The target was the arsenate reductase of Ignatzschineria, or possibly one domain of it, and the binder was a nanobody (VHH). The site combined a helical face with a strand and neighboring loops, presenting aromatic side chains among both acidic and basic ones.

Target sequence: MIVYGIKNCDTMKKAFTWLDNHKIDYQFQDYRNPPLPAETLLELIDKIGLDQLVNKRSTSWRALSESEKKSVMERSEAVAILQAHPTLIKRPVVVTADQAFVGFSDALYSETFLK

Starting nanobody sequence: EVQLLESGGGLVQPGGSLRLSCAASGFTSNDLAMSWVRQAPGKGPEWVSGINLITDKIYYADSVQGRFTISRDNSKNTLYLQMNSLRAEDTAVYYCARSLGSPARLRETGGGFDSRGQGTLVTVSS

Predicted structure:
Amino acid sequence: MIVYGIKNCDTMKKAFTWLDNHKIDYQFQDYRNPPLPAETLLELIDKIGLDQLVNKRSTSWRALSESEKKSVMERSEAVAILQAHPTLIKRPVVVTADQAFVGFSDALYSETFLK
Amino acid sequence: EVQLLESGGGLVQPGGSLRLSCAASGFTSNDLAMSWVRQAPGKGPEWVSGINLITDKIYYADSVQGRFTISRDNSKNTLYLQMNSLRAEDTAVYYCARSLGSPARLRETGGGFDSRGQGTLVTVSS
């Protein structure tokens, strides 16, 4: 299981604390340095969808031009914009063998990992 | 390149104390955990204690809970293990380890694909 995101983020710390407390094994990958490869981003887009993956409440979203806001919501154009502005990606992003999702809540993680 | 150098081992009587140090360098943004792992003569590796580098939460094996304290110096990338109330069964080579996986993954793998130092010997004997 891989968890993607950014260090020093409260939501990331909550997710890691939850996983550690339940003794669930994971690896972490920062998605800013370096940006995720195009192949990885396309897999996330196909599994999760751009509507769920892109954080439209972020400072990075507010800084985009109207053209860029349209382009980042198109599969064919999104990768370059997400690589240039990785904080547009919601966090955490969790990828397991058979599913991928974004965000953290106790309910989501309990339903996903404690069944 | 992660580099880890353990020090502070030695001979101590039962009930005594030692403080181990691990000088660490070469960490990346993906580094998730640091741990102390020990290996007694003729036995496999045993995870002792760890810290999640992102959350700063600390974890101990049951065998050392209440006797050992892990800590780190934020300014120098140094990990410490304060060992009190030492027992003969604490005799081992102690390794500092860095992991890209969770503390639980270090326990499962014994640090097999993670970095560790050459170790420092702790002998508890009267």
């Amino acid at each position: 299981m891989i968890v993607y995101g950014i260090k020093n983020c409260d939501t990331m710390k909550k997710a890691f604390t939850w996983l550690d407390n339940h003794k669930i094994d994971y690896q972490f990958q920062d998605y800013r340095n370096p940006p995720l490869p195009a192949e990885t981003l396309l897999e996330l887009i196909d599994k999760i969808g751009l509507d769920q993956l892109v954080n439209k409440r972020s400072t990075s979203w507010r800084a985009l031009s109207e053209s860029e806001k349209k382009s980042v919501m198109e599969r064919s154009e999104a990768v370059a914009i997400l690589q240039a502005h990785p904080t547009l990606i919601k966090r955490p992003v969790v990828v397991t063998a058979d599913q991928a999702f974004v965000g953290f809540s106790d309910a989501l993680y309990s339903e996903t990992f404690l069944k | 390149e992660v580099q880890l150098l353990e020090s502070g081992g030695g001979l101590v009587q039962p009930g005594g104390s030692l403080r181990l140090s691990c000088a660490a360098s070469g960490f990346t943004s993906n580094d998730l955990a640091m741990s102390w792992v020990r290996q007694a003569p003729g036995k496999g590796p045993e995870w002792v204690s760890g810290i999640n580098l992102i959350t700063d939460k600390i974890y101990y094996a049951d065998s050392v809970q209440g006797r050992f304290t892990i800590s780190r110096d934020n300014s120098k990338n140094t990990l410490y293990l304060q060992m009190n109330s030492l027992r003969a069964e604490d005799t081992a080579v102690y390794y500092c380890a860095r992991s890209l996986g969770s503390p639980a993954r270090l326990r499962e793998t014994g640090g097999g694909f993670d970095s560790r130092g050459q170790g420092t010997l702790v002998t508890v004997s009267s």

Residues were numbered sequentially along each chain, without an antibody numbering scheme. All structures, and every gain, loss or lack of change, were estimated computationally rather than measured.

In the starting design, CDR1 hydrogen-bonded to target Lys7 and Asp30. CDR2 lay against the helix bearing target Lys13, Phe16, Thr17 and Asp20, while CDR3 met target Asp25 and Tyr26. Each candidate was made from the current lead, initially this design, and its substitutions were kept only if it ranked higher.

## Candidate 1: positions 101 and 104

Changing Gly101 to Met and Ala104 to Gln in CDR3 gave a candidate that ranked lower than the starting design. The original residues had only grazed target Tyr26 and Lys23, respectively, and the variant could not be placed reliably. Larger side chains may have crowded the loop, but their separate effects were unresolved.

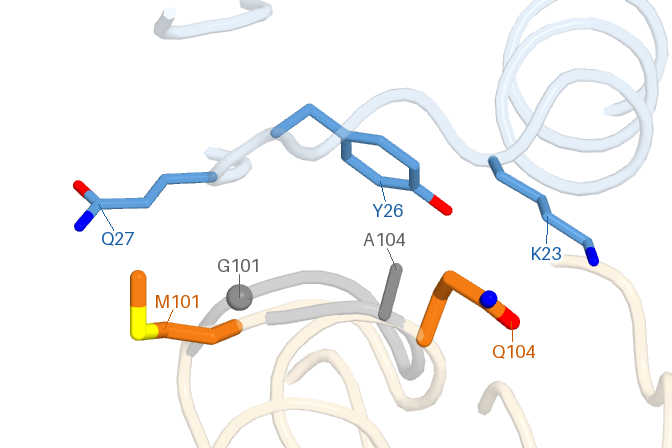
Gly101 to Met and Ala104 to Gln, with old side chains in gray, new ones in orange, and target Lys23, Tyr26 and Gln27 in blue. These views use one predicted model apiece and draw its polar contacts as dashes; the discussion ignores those that don't recur across predictions.

## Candidate 2: position 29

Ser29 to Leu in CDR1 left the ranking essentially unchanged. The hydrogen bond to target Lys7 came from the binder's backbone and survived the exchange. Leucine also rested against target Asn33, without evident benefit.

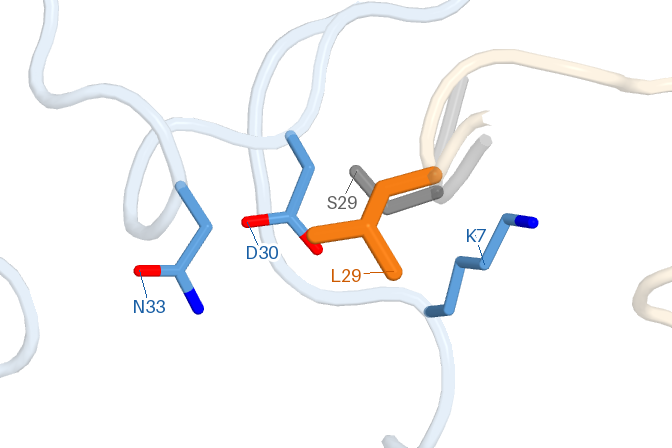
Ser29 to Leu beside target Lys7, Asp30 and Asn33.

## Candidate 3: position 30

With Asn30 to Asp in CDR1, the nanobody underperformed in silico. Asparagine had hydrogen-bonded to the backbone of target Asp30, whereas the variant had no dependable pose. Aspartate lacks the amide's hydrogen-bond donor and may also have been repelled by the acidic target residue.

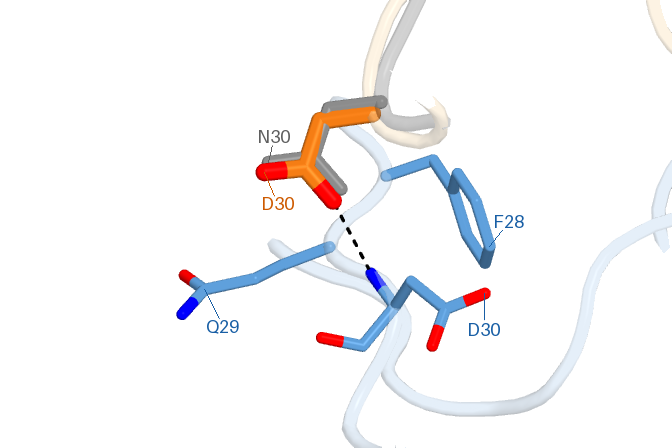
Binder Asn30 to Asp near target Phe28, Gln29 and Asp30.

## Candidate 4: position 59

Tyr59 to His in CDR2 ranked far lower than the current lead. Tyrosine had both packed against and hydrogen-bonded to target Asp20. The shorter histidine perhaps could not reach the helix, although the variant's placement was too uncertain to show this.

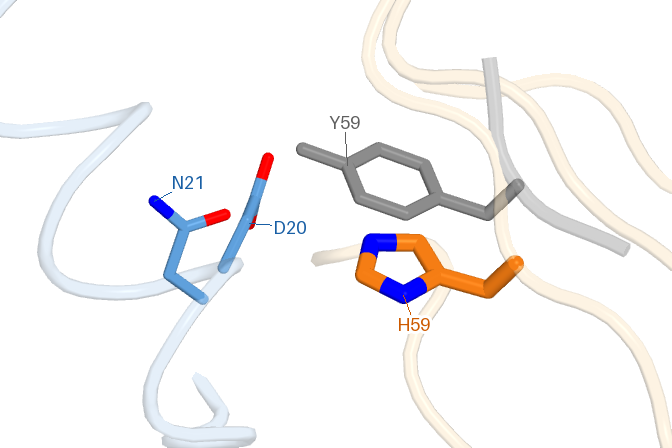
Tyr59 to His with target Asp20 and Asn21.

## Candidate 5: position 103

The CDR3 substitution Pro103 to Arg underperformed severely in silico. Proline had made only marginal contact with target Asp20, and no trustworthy complex emerged with arginine. Despite the prospect of charge pairing, its bulk or the loss of proline's rigidity may have disturbed the loop.

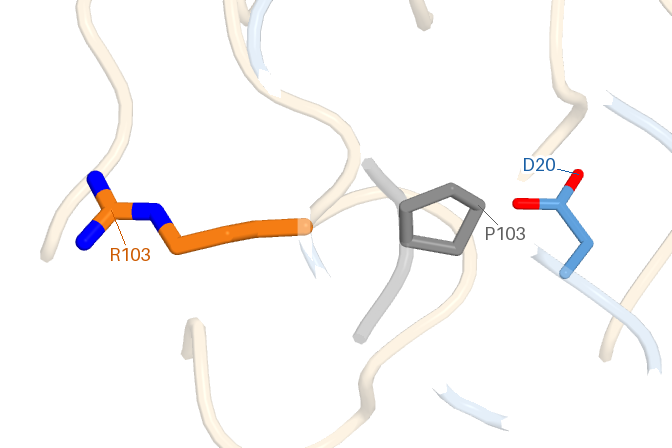
Pro103 to Arg near target Asp20.

## Candidate 6: position 105

Arg105 to Ala in CDR3 ranked about level with the current lead. Alanine still packed against target Asp25, while binder Ala104 gained contact with target Asp20 and binder Glu108 formed a salt bridge with target Lys23. These adjustments may have compensated for the missing arginine.

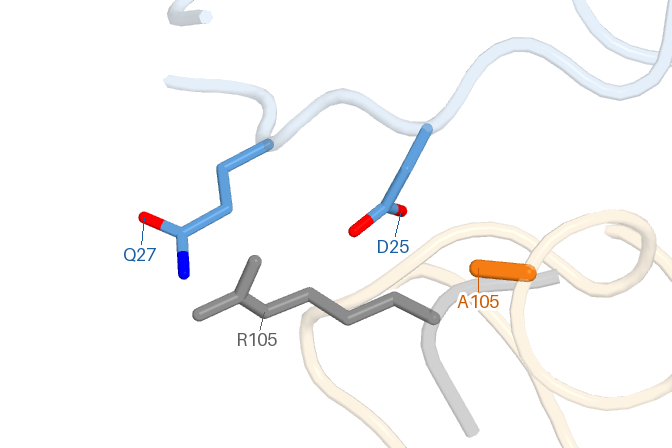
Arg105 to Ala beside target Asp25 and Gln27.

## Candidate 7: position 103

Changing Pro103 to Thr made no appreciable difference to the ranking. Proline's faint contact with target Asp20 gave way to no persistent contact. Binder Ser102 gained hydrogen bonds to the backbone of target Ile24 and Tyr26, and binder Ala104 met Ile24. However, binder Tyr59 lost its bond to target Asp20 and binder Arg105 left target Asp25, suggesting an even trade.

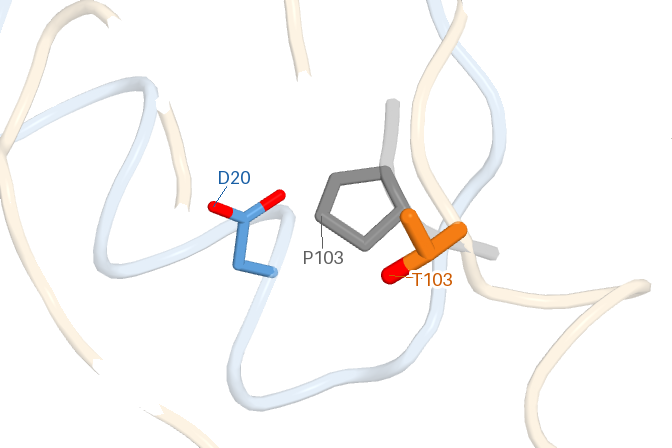
Pro103 to Thr with target Asp20.

## Candidate 8: position 28

Thr28 to Ala in CDR1 was neutral in silico. Both residues merely brushed target Lys7, consistent with a peripheral position. New contacts elsewhere, with target Asn33, Asp20 and Lys23, brought no net advantage.

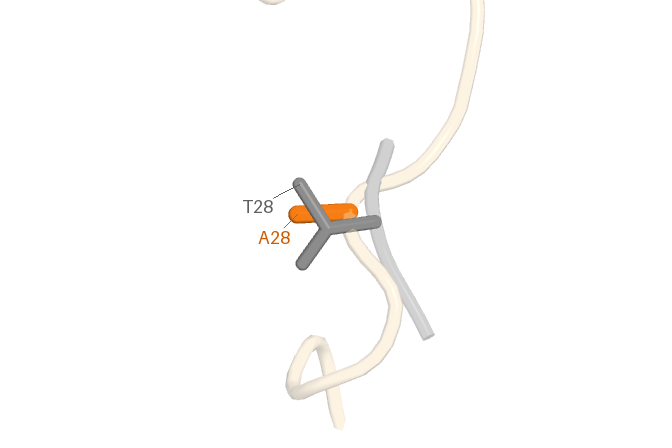
Thr28 to Ala, with no target residue close enough to draw.

## Candidate 9: positions 30 and 54

Together, Asn30 to Ser in CDR1 and Ile54 to Val in CDR2 outperformed the starting design in silico, and this candidate became the current lead. Serine preserved the bond to the backbone of target Asp30. Valine, one carbon smaller than isoleucine, stayed against target Lys7 and Phe16 but exchanged Phe28 for Lys13.

Binder Leu32 now reached target Phe16, and binder Thr28 and Ser29 gained hydrogen bonds to target Lys7 and Asp30, respectively, although binder Tyr59 lost its bond to target Asp20. The loops appeared to have settled differently, but this candidate alone could not assign the credit.

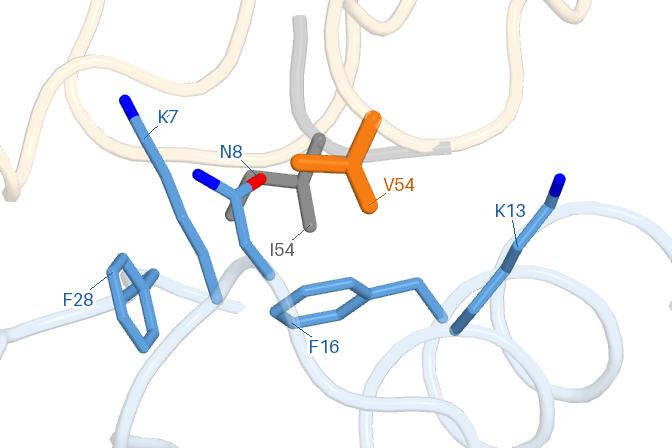
Ile54 to Val among target Lys7, Asn8, Lys13, Phe16 and Phe28.

## Candidate 10: position 55

Thr55 to Glu in CDR2 ranked far lower than the new lead. Threonine had lain against target Phe16, and the variant had no reliable placement. Pressing a longer, charged side chain onto this aromatic surface probably carried a cost in crowding and lost hydration.

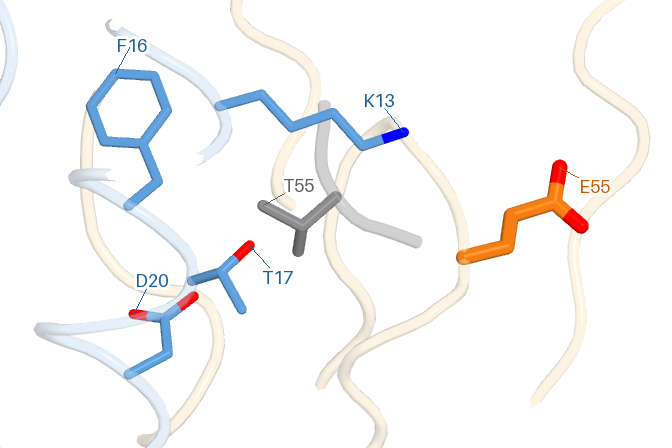
Thr55 to Glu, laid onto the earlier design's pose, with target Lys13, Phe16, Thr17 and Asp20.

## Candidate 11: positions 29 and 100

The ranking held steady with Ser29 to Asn in CDR1 and Leu100 to Tyr in CDR3. Binder residue 29 still touched target Asp30 but traded its hydrogen bond there for one from its backbone to target Lys7, and binder Leu32 gained contact with target Phe28. Tyrosine retained leucine's backbone pairing with Phe28, an interaction that need not depend on the side chain.

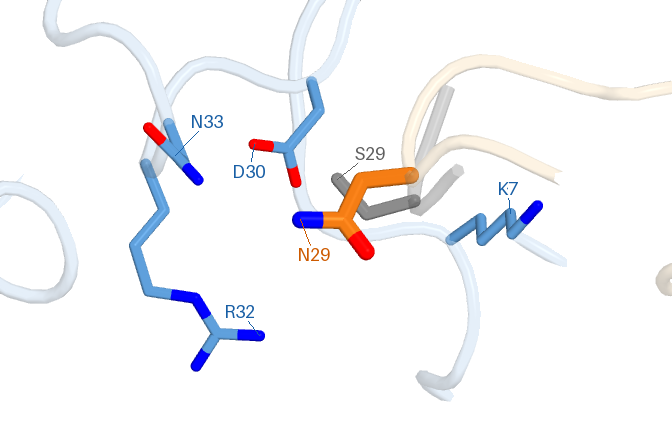
Ser29 to Asn near target Lys7, Asp30, Arg32 and Asn33.

## Candidate 12: positions 59 and 102

Combining Tyr59 to Thr in CDR2 with Ser102 to Asp in CDR3 gave a much lower rank. In the current lead, tyrosine only skimmed target Asp20 and Asn21, while serine packed against target Tyr26 and paired with its backbone. The variant's pose was unresolved. A carboxylate near target Asp20 and Asp25 was plausibly repelled, though losing the tyrosine may also have mattered.

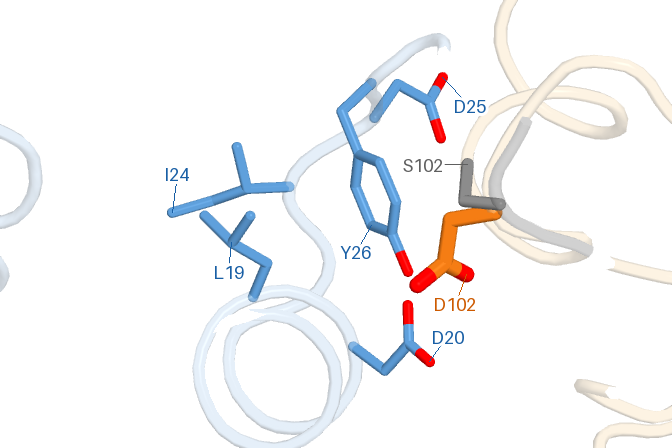
Ser102 to Asp, laid onto the earlier design's pose, with target Leu19, Asp20, Ile24, Asp25 and Tyr26.

## Candidate 13: positions 54 and 105

The candidate carrying Val54 to Asp and Arg105 to Trp underperformed by a wide margin in silico. Valine had nestled against target Lys7, Lys13 and Phe16, and arginine against target Lys23 despite their like charges. No credible pose remained. Burying a charge beside Phe16 was a likely penalty, but it could not be separated from the effect of tryptophan's bulk in CDR3.

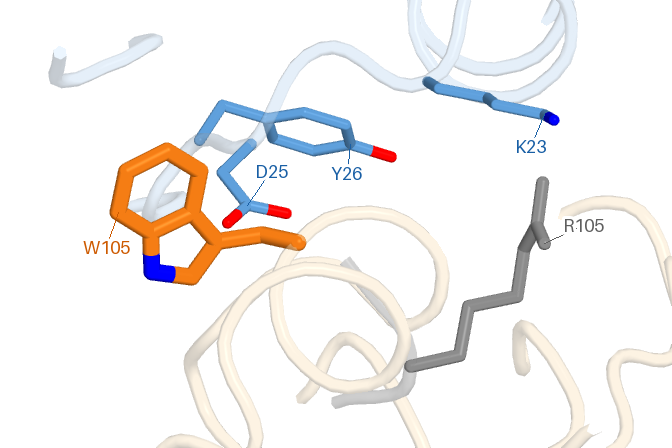
Arg105 to Trp, laid onto the earlier design's pose, with target Lys23, Asp25 and Tyr26.

## Candidate 14: position 103

Pro103 to Tyr ranked lower than the current lead. Tyrosine found no stable partner where proline had lightly touched target Asp20, although binder Ser102 gained a bond to the backbone of target Tyr26. The contacts did not explain the decline, but the earlier arginine and threonine results suggested that this CDR3 position suited compact residues.

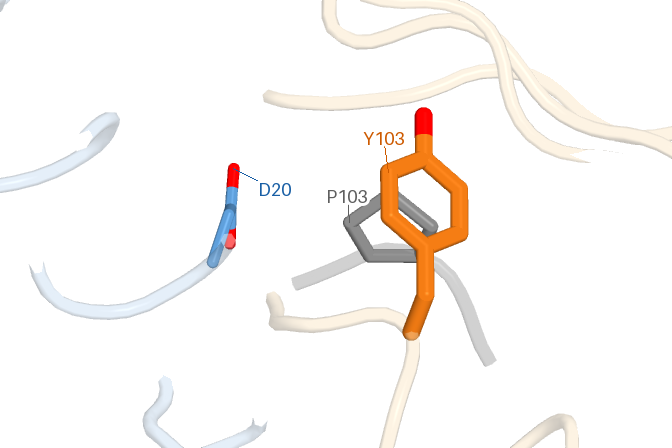
Pro103 to Tyr beside target Asp20.

## Candidate 15: position 30

The reversion Ser30 to Asn ranked higher and was carried forward. Both residues hydrogen-bonded to the backbone of target Asp30, perhaps with better geometry for asparagine, and binder Pro103 now packed against target Asp20. The current lead thus differed from the start only by Ile54 to Val, which identified valine as the useful substitution in candidate 9.

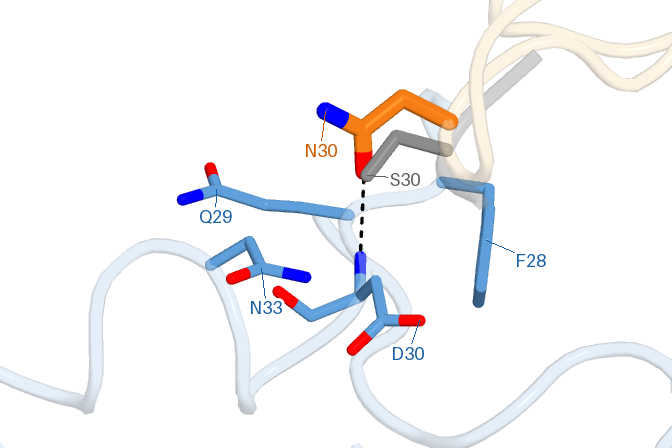
Ser30 to Asn with target Phe28, Gln29, Asp30 and Asn33.

## Candidate 16: position 57

Lys57 to Asn in CDR2 greatly outperformed the current lead in silico and replaced it. Lysine had simply leaned on target Thr17, whereas asparagine hydrogen-bonded to it. The backbone of binder Ala104 also gained a bond to target Lys23. A short amide probably matched the threonine better, and removing a positive charge near the helix bearing target Lys13 may have helped.

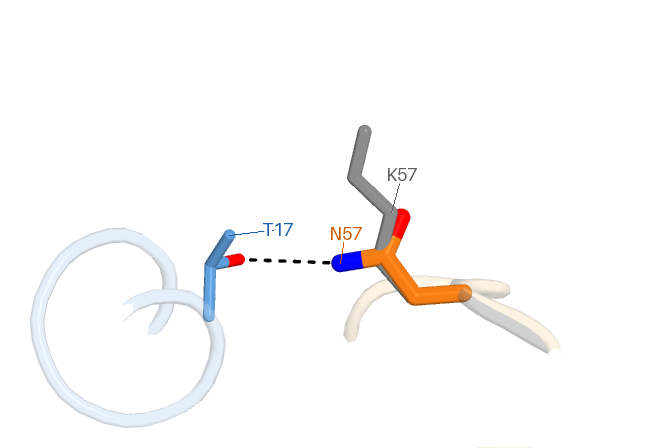
Lys57 to Asn beside target Thr17.

## Candidate 17: positions 30 and 101

Pairing Asn30 to Ser with Gly101 to Arg lowered the rank sharply. Serine lost the bond to the backbone of target Asp30. Arginine formed a salt bridge with target Asp25, where glycine had only grazed target Tyr26 and Gln27. Contacts appeared with target Asn33, Tyr26 and Lys23, but binder Leu100 lost its backbone pairing with target Phe28, and binder Tyr59 lost its hold on target Asp20 and Asn21. The losses apparently outweighed the gains, though neither substitution was isolated here.

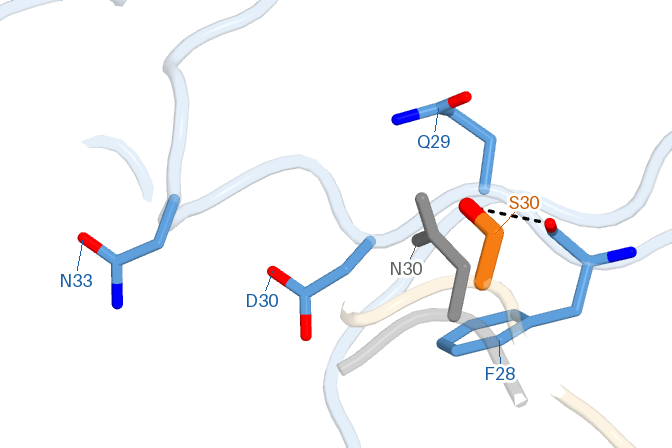
Asn30 to Ser near target Phe28, Gln29, Asp30 and Asn33.

## Candidate 18: position 30

Asn30 to Ile underperformed the current lead in silico. The nonpolar side chain could not reproduce the hydrogen bond to the backbone of target Asp30 and scarcely reached target Lys7, which likely accounted for the decline.

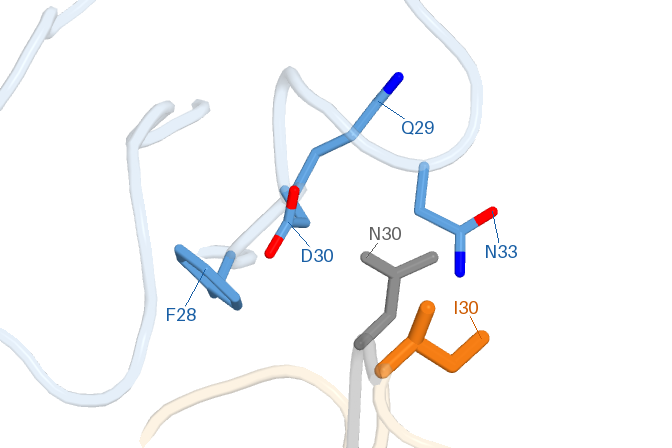
Asn30 to Ile with target Phe28, Gln29, Asp30 and Asn33.

## What the predictions favored

The best design was candidate 16, which carried Ile54 to Val and Lys57 to Asn. It ranked far higher than the start and had a confidently predicted interface.

Final nanobody sequence: EVQLLESGGGLVQPGGSLRLSCAASGFTSNDLAMSWVRQAPGKGPEWVSGINLVTDNIYYADSVQGRFTISRDNSKNTLYLQMNSLRAEDTAVYYCARSLGSPARLRETGGGFDSRGQGTLVTVSS

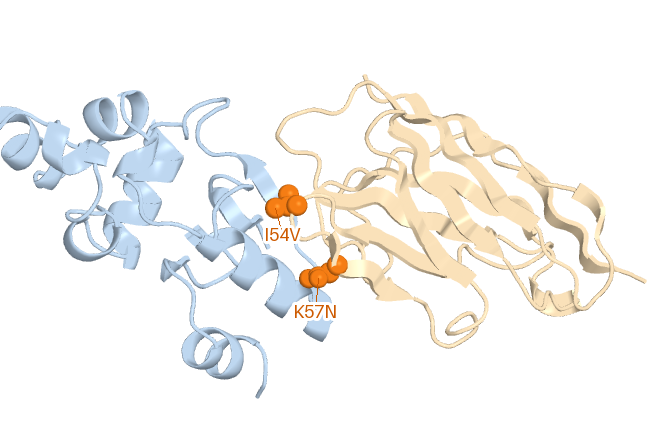
The final complex, with the target in pale blue, the binder in pale orange and side chains differing from the start as orange spheres.

The predictions favored compact, uncharged packing around target Phe16, supplied by binder Leu32, Val54 and Thr55. Around this patch they preferred neutral hydrogen-bonding side chains: binder Asn30 for the backbone of target Asp30, Asn57 for target Thr17, and Tyr59 for target Asn21. In CDR3, Leu100 paired with the backbone of target Phe28, Ser102 engaged target Asp20 and Tyr26, and Arg107, which was never varied, formed a salt bridge with target Asp25.

Binder positions 28, 29 and 100 tolerated the substitutions tried, and 105 accepted alanine. The predictions argued against histidine at 59, isoleucine at 30 and large residues at 103, and possibly at 101, which was changed only in pairs. They also disfavored new acidic side chains at 30 and 55 and, on the weaker evidence of paired substitutions, at 54 and 102. Although the site carried many charges, it was best matched in silico by close packing and well-placed neutral hydrogen bonds.